Substitutions in a minibinder against Bacillus phosphoribosylaminoimidazole synthetase

The target was phosphoribosylaminoimidazole synthetase from Bacillus, or possibly one domain of it. Its binding site consisted mainly of loops and helical segments, mixing hydrophobic and charged side chains.

Target sequence: MKVICINNKCNQFSDKRLKQGYTHDMILNLEVRKEYVVYGMSLSNGELDYQLLGENENMPSWYPAELFNVSDPLQPLEWYFADHRHIKETTIDYIWGYKELALEDSHAFGLIEREKKDMEIFLKRKAEIDEFMEL

Starting binder, 90 residues: SNRNVRLRPSEDNGRPRTDVFIDVDPGDTAEDIADELDEILEEEEGSLLVIMYLPKGDDELIDVAQAAARRFLARNPAASRTVQVRFVFR

A model of the two together, with the target as the first chain:
Amino acid sequence: MKVICINNKCNQFSDKRLKQGYTHDMILNLEVRKEYVVYGMSLSNGELDYQLLGENENMPSWYPAELFNVSDPLQPLEWYFADHRHIKETTIDYIWGYKELALEDSHAFGLIEREKKDMEIFLKRKAEIDEFMEL
Amino acid sequence: SNRNVRLRPSEDNGRPRTDVFIDVDPGDTAEDIADELDEILEEEEGSLLVIMYLPKGDDELIDVAQAAARRFLARNPAASRTVQVRFVFR
Repeated sequence: MKVICINNKCNQFSDKRLKQGYTHDMILNLEVRKEYVVYGMSLSNGELDYQLLGENENMPSWYPAELFNVSDPLQPLEWYFADHRHIKETTIDYIWGYKELALEDSHAFGLIEREKKDMEIFLKRKAEIDEFMEL
Repeated sequence: SNRNVRLRPSEDNGRPRTDVFIDVDPGDTAEDIADELDEILEEEEGSLLVIMYLPKGDDELIDVAQAAARRFLARNPAASRTVQVRFVFR
């Protein structure tokens, strides 16, 4: 799955987005009209996010889906879905992505914390997904 | 005045970035958090990614963290393009 950035500004974000830490003055590290590979998706309180590498990122972040249009709707074959509504330690309701992202509760948090194990997992899955999306 | 603030160096295509992890706890004020961010911004080169950890369901602490982010960016208007703030609930 690939998406094209259509907006990198937060000035029209809803209160739901502001409660995620955004401010109206922020400019996100995305280039308008640039295509990004999506490694996963999450739904939290009705808000959809894409996991992707923004500009100048070596590890992925969650980005609001409303900042993008889908340019290639084909999902990788080895994506998993998980219902996280029972997990008390997260606000994610649903998650889609490579195996560890969806099925291991600690992996997304480990990426935020820069845990070596989780960074190595991401780099392996990134290489597989990037190769798939070139076909 | 010191809370659990952790700094982790990172790289953005050969440019320095610092990942800043802040635990936001009951009793913290927006001014104290914003002052801590001001000190980090003065000492670190490059961009900042600020992760604020918050307890789930504490609207009062969310308001404190939002006020801190707004105060910090208002004091440092050049940082709007080099600093990102995210909340992580746990």

All structures and binding outcomes here were predicted computationally, and none was measured in an assay. Each round made substitutions in the best design so far and compared the variant with that design.

1. In complex with the target, p.Ser10Leu + p.Asp12His + p.Phe87Thr was predicted to reduce affinity greatly. Binder Ser10 had made no stable contact, Asp12 had rested against target Asn56, and Phe87, in strand 4, had covered target Lys19, Gln20 and Gly21 while pairing backbones with Gln20. The variant could not be placed reliably. Loss of the aromatic ring was a plausible cause, but was not tested alone.

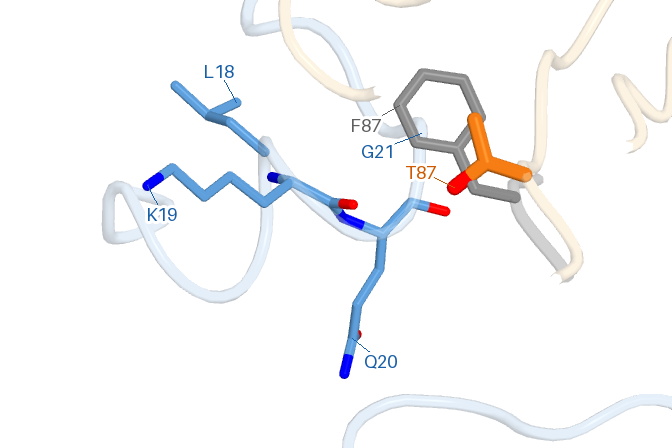
Binder p.Phe87Thr overlaid on the earlier pose, with the old side chain gray, the new one orange and target Leu18 to Gly21 blue. Each close-up shows one of several predicted models, with close polar atoms joined by dashes; the text goes by what most predictions agree on, which may be fewer bonds.

2. Following p.Tyr53Phe, the binder was predicted to bind far less tightly. Its Tyr53, in strand 3, had lain against target Phe109 and hydrogen-bonded to target Glu113. No dependable complex emerged for the variant. Because phenylalanine lacks only the hydroxyl, the bond to Glu113 was probably important.

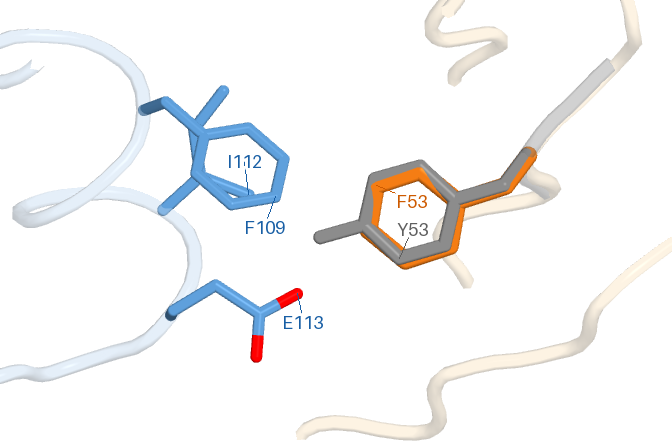
Binder p.Tyr53Phe overlaid on the earlier pose, with target Phe109, Ile112 and Glu113.

3. Carrying p.Gln66Asn + p.Phe87Ala, the binder was expected to attach much less firmly. Its Gln66, in helix 2, had hydrogen-bonded to the backbone of target Leu18 and leaned on Lys19. The variant's position was uncertain. Asparagine may have been too short to reach, and alanine removed the ring covering target Lys19 to Gly21, so either could have been responsible.

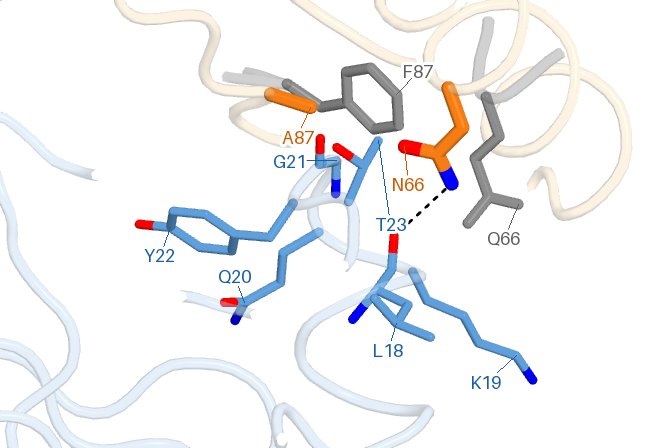
Binder p.Gln66Asn + p.Phe87Ala beside target Leu18 to Thr23.

4. Predicted affinity for p.Lys56Arg + p.Gln66Asp + p.Arg86Ala fell sharply. Binder loop residue Lys56 had hydrogen-bonded to the backbone of target Lys88 and Thr90, and binder Arg86, in strand 4, had hydrogen-bonded to and lain along target Tyr22. No convincing arrangement was found. Alanine at 86 and aspartate at 66 both removed side-chain hydrogen-bond donors, and arginine reshaped the donor at 56, but these effects could not be separated.

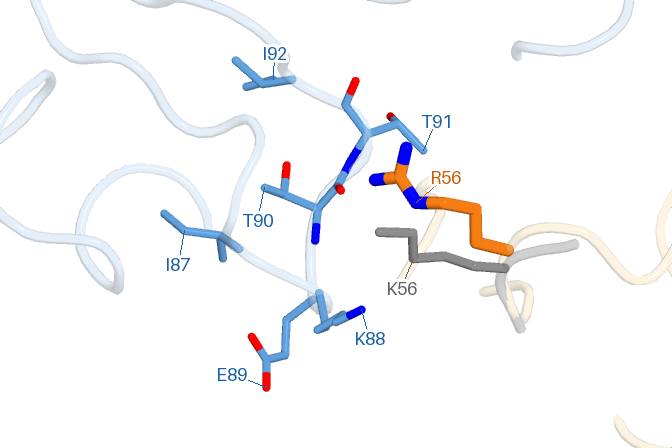
Binder p.Lys56Arg overlaid on the earlier pose, with target Ile87 to Ile92.

5. For the binder in complex with the target, p.Ile62Glu was computed to be strongly affinity-reducing. Binder Ile62, in helix 2, had rested on target Lys19. Glutamate might have paired with that lysine, yet the variant had no reliable binding mode. A charge may have been poorly accommodated here, although the contacts did not establish why.

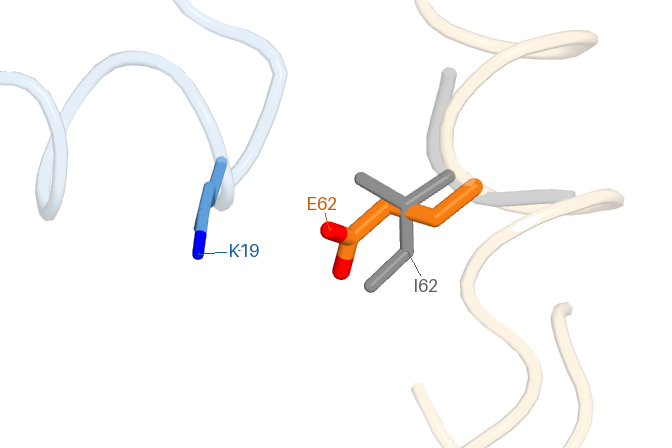
Binder p.Ile62Glu beside target Lys19.

6. Following p.Glu11Lys + p.Arg15Glu + p.Phe89Trp, modelled binding was far weaker. Binder Glu11 and Arg15 had only grazed target Asn58 and Asn56, respectively, whereas Phe89, in strand 4, had packed against target Thr91. The variant could not be positioned with confidence. The charge reversals, the bulkier ring or both may have interfered.

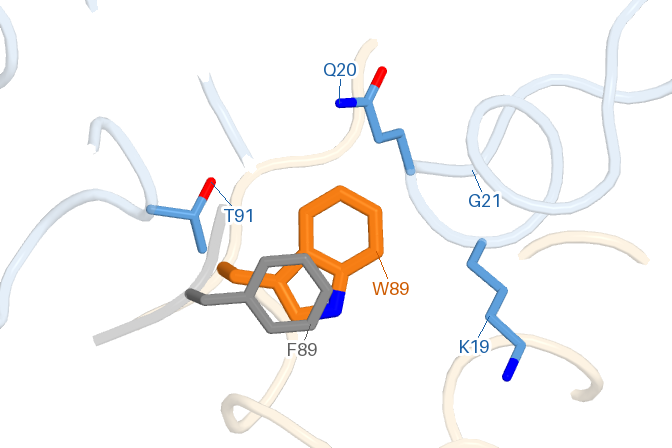
Binder p.Phe89Trp with target Lys19 to Gly21 and Thr91.

7. Carrying p.Asp19Pro, the binder was predicted to attach far less firmly. Its Asp19, in strand 2, had formed a salt bridge with target Arg114, and the variant yielded no trustworthy complex. Proline removed both the charge and a backbone amide hydrogen, so it may also have distorted the strand. The starting binder remained the best design so far.

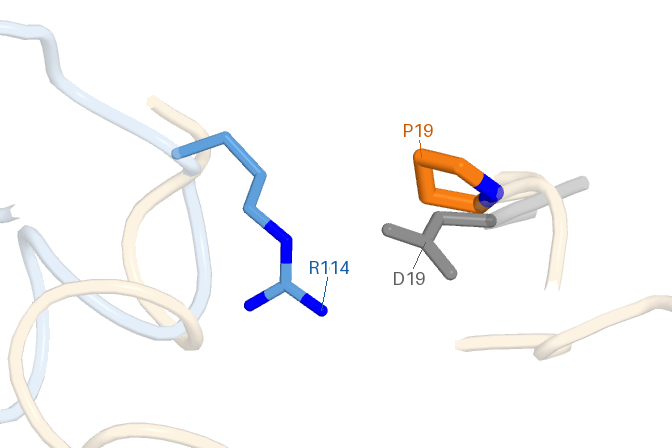
Binder p.Asp19Pro overlaid on the earlier pose, with target Arg114.

8. Predicted affinity for p.Ser10Phe rose sharply. Where serine in binder strand 1 had lacked a steady partner, phenylalanine packed against target Asn58 and Met59. Binder Asp12 also gained a hydrogen bond to the backbone of target Asn58, and binder Arg15 settled against target Asn56. The ring probably buried otherwise unused surface and steadied its neighbours. The substitution was carried forward.

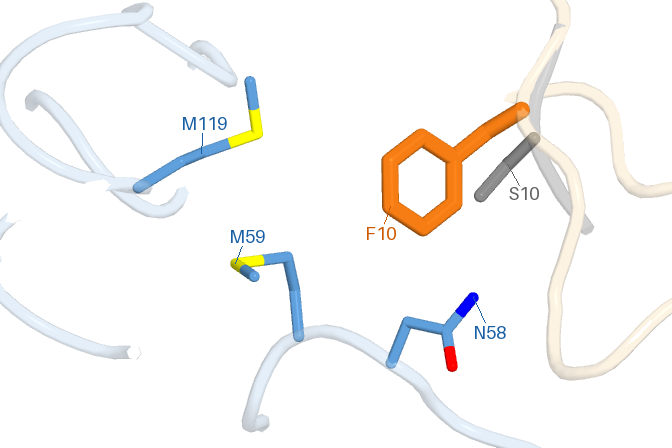
Binder p.Ser10Phe with target Asn58, Met59 and Met119.

9. In the complex, p.Asp12Asn + p.Arg86Tyr was predicted to be strongly affinity-reducing. Binder Asn12 kept the earlier packing and hydrogen-bonded to the target backbone from Asn56 to Asn58. Binder Tyr86, however, lost arginine's hydrogen bond to target Tyr22 and merely brushed that region, while binder Phe21 lost contact with target Ile112. This pattern suggested position 86 as the cause without isolating it.

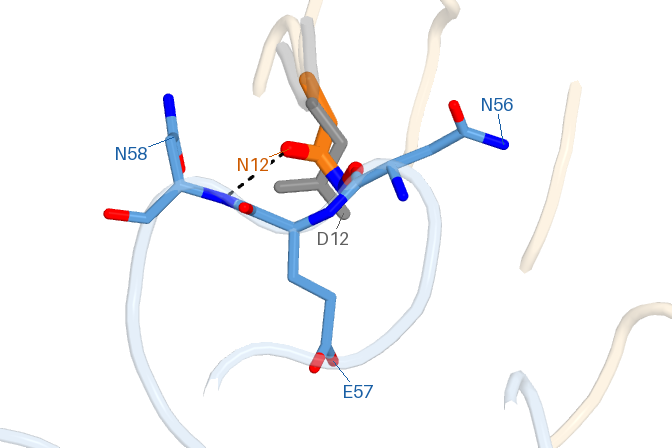
Binder p.Asp12Asn with target Asn56, Glu57 and Asn58.

10. Following p.Ser80Trp, the binder was expected to bind about as tightly as the best design so far. This loop position kept its main-chain hydrogen bond with target Ile27, and tryptophan added contact with target Asp25. A large ring against an acidic loop residue apparently offered little, and serine was retained.

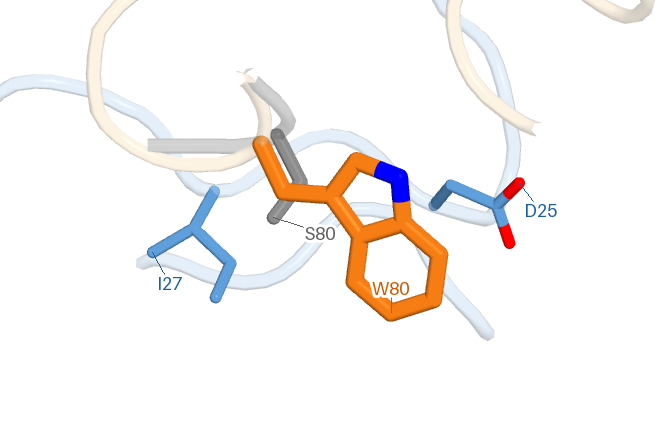
Binder p.Ser80Trp with target Asp25 and Ile27.

11. Carrying p.Leu73Met + p.Val88Ile, the binder was modelled to attach more firmly. Both positions kept their partners: Met73 in helix 2 met target Thr23 and Met26, and Ile88 in strand 4 met target Ile112. Binder Phe10 additionally reached target Met119. The flexible methionine and larger isoleucine may have filled the interface more closely, though their shares were unknown. Both were carried forward.

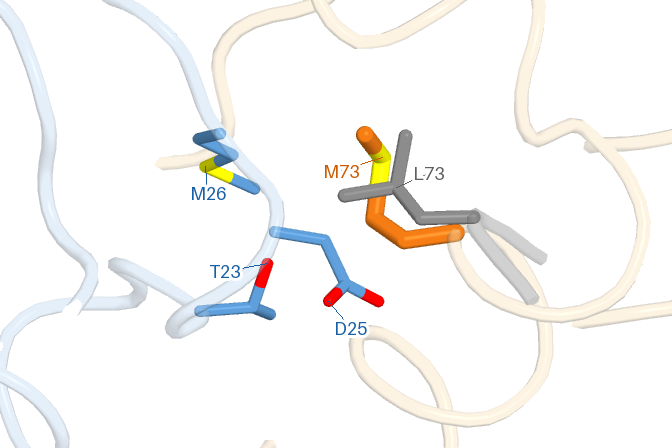
Binder p.Leu73Met with target Thr23, Asp25 and Met26.

12. Predicted affinity for p.Arg17Leu + p.Asp25Thr + p.Ile62Thr went up. Binder Arg17, in strand 2, had formed a salt bridge with target Glu57 but sat near the positive target Arg114, which Leu17 only skimmed. Binder loop position 25 had no lasting contact before or after, and Thr62 gave up the packing on target Lys19. Binder Asp12 shifted from target Asn56 toward Asn58 and the Met59 backbone, and binder Asn13 met Asn56, while binder Glu11 and Gln84 lost contacts. Relief of charge repulsion possibly outweighed the losses, but no substitution was tested alone. The tolerance of Thr62 suggested that round 5 had reflected the introduction of glutamate more than the loss of isoleucine. All three were carried forward.

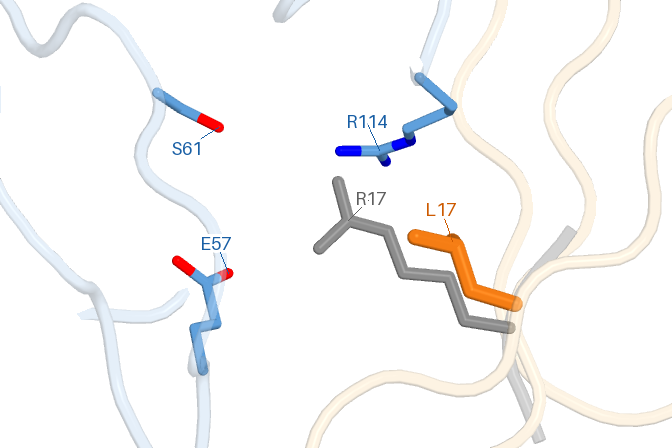
Binder p.Arg17Leu with target Glu57, Ser61 and Arg114.

13. For the bound design, p.Lys56Met + p.Arg86Trp + p.Phe87His was computed to reduce affinity greatly. Binder Met56 lost lysine's hydrogen bonds to the backbone of target Ile87, Lys88 and Thr90. Binder Trp86 left target Tyr22 for Ser61 and Ile112. Binder His87 kept its contacts with target Gln20 and Gly21 but traded packing on Lys19 for a bond to its backbone. The new contacts apparently did not compensate for those lost.

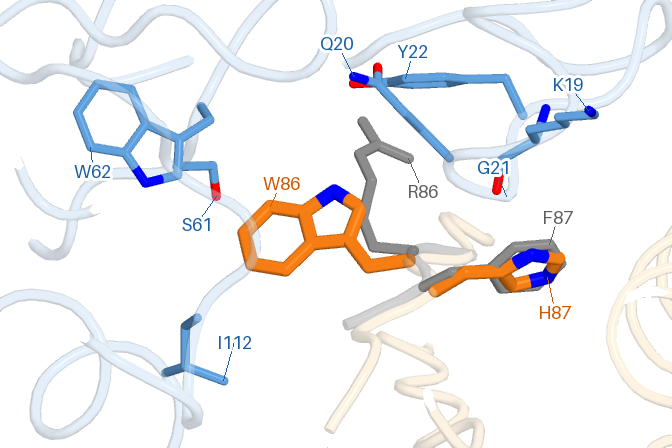
Binder p.Arg86Trp + p.Phe87His with target Lys19 to Tyr22, Ser61, Trp62 and Ile112.

14. Following p.Phe10Ala + p.Val83Ile, the binder was predicted to bind less tightly. Its Ala10 no longer reached target Met59, Arg114 or Met119, and its Asp12 lost contacts with target Glu57 and Asn58. Position 83 in strand 4 stayed peripheral, although binder Gln84 gained contacts with target Leu28 and Asn29. Taken with round 8, this implicated the missing ring.

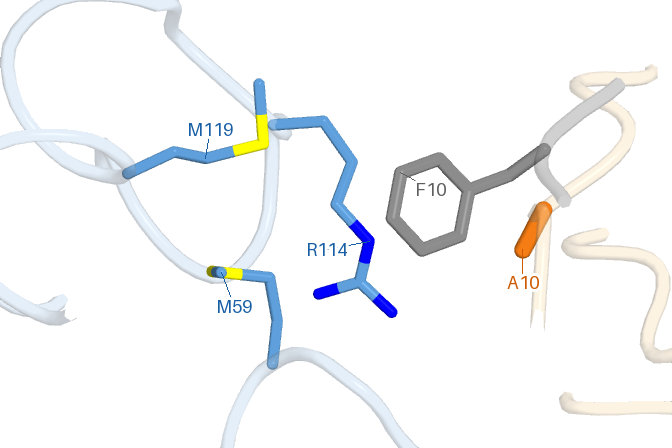
Binder p.Phe10Ala with target Met59, Arg114 and Met119.

15. Carrying p.Ile51Pro + p.Arg86Pro + p.Arg90Ile, the binder was expected to attach much less firmly. The original side chains had engaged target Ile112, Tyr22 and Glu89, respectively. No reliable placement was obtained. Besides replacing interface side chains, the prolines may have disrupted binder strands 3 and 4.

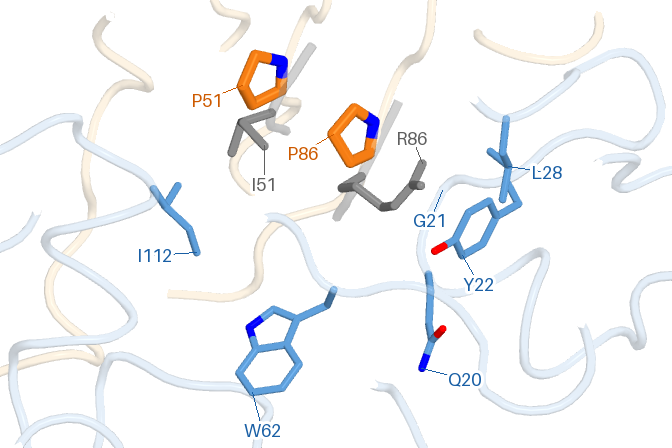
Binder p.Ile51Pro + p.Arg86Pro overlaid on the earlier pose, with target Gln20 to Tyr22, Leu28, Trp62 and Ile112.

16. Predicted affinity for p.Arg15Phe stayed about the same. Arginine in binder strand 2 had made only glancing contacts, whereas phenylalanine packed against target Asn56. Binder Asn13 gained contact with target Glu57 but lost its bond to the Asn56 backbone, and binder Asp12 lost packing on target Asn58. Gains and losses seemed to cancel, and arginine was retained.

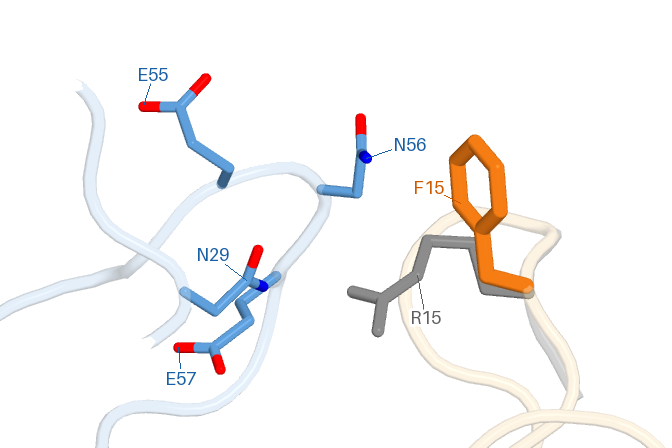
Binder p.Arg15Phe with target Asn29 and Glu55 to Glu57.

The best design overall came from round 12 and carried p.Ser10Phe + p.Arg17Leu + p.Asp25Thr + p.Ile62Thr + p.Leu73Met + p.Val88Ile. Its predicted binding was far stronger than that of the start, and its interface was modelled with confidence.

Final binder sequence: SNRNVRLRPFEDNGRPLTDVFIDVTPGDTAEDIADELDEILEEEEGSLLVIMYLPKGDDELTDVAQAAARRFMARNPAASRTVQVRFIFR

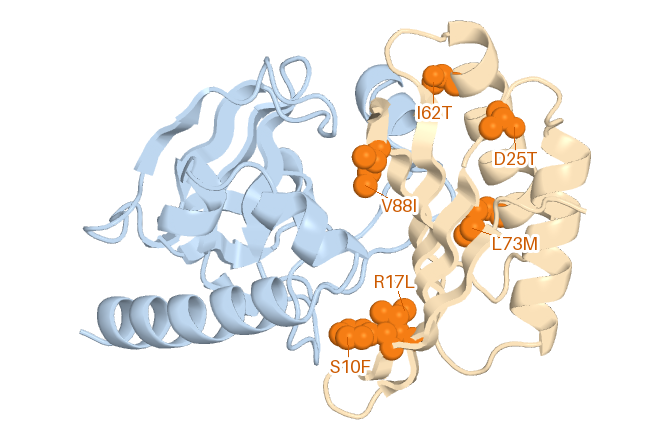
The final complex, with the target pale blue, the binder pale orange and side chains differing from the start as orange spheres.

Overall, the predictions favored a phenylalanine at binder position 10 against target Met59, Arg114 and Met119, a tyrosine at 53 offering its hydroxyl to target Glu113, and an aspartate at 19 facing target Arg114. Combined substitutions gave less direct support for binder Arg86 against target Tyr22, binder Phe87 over target Lys19 to Gly21, and binder Lys56 and Gln66 as donors to the target backbone. They likewise favored methionine at binder position 73, isoleucine at 88 and an uncharged residue at 17. Added rings at binder positions 15 and 80 brought no predicted benefit. The predictions disfavored glutamate at binder position 62, proline in the interface strands, and every tested combination that replaced binder Arg86 or Phe87.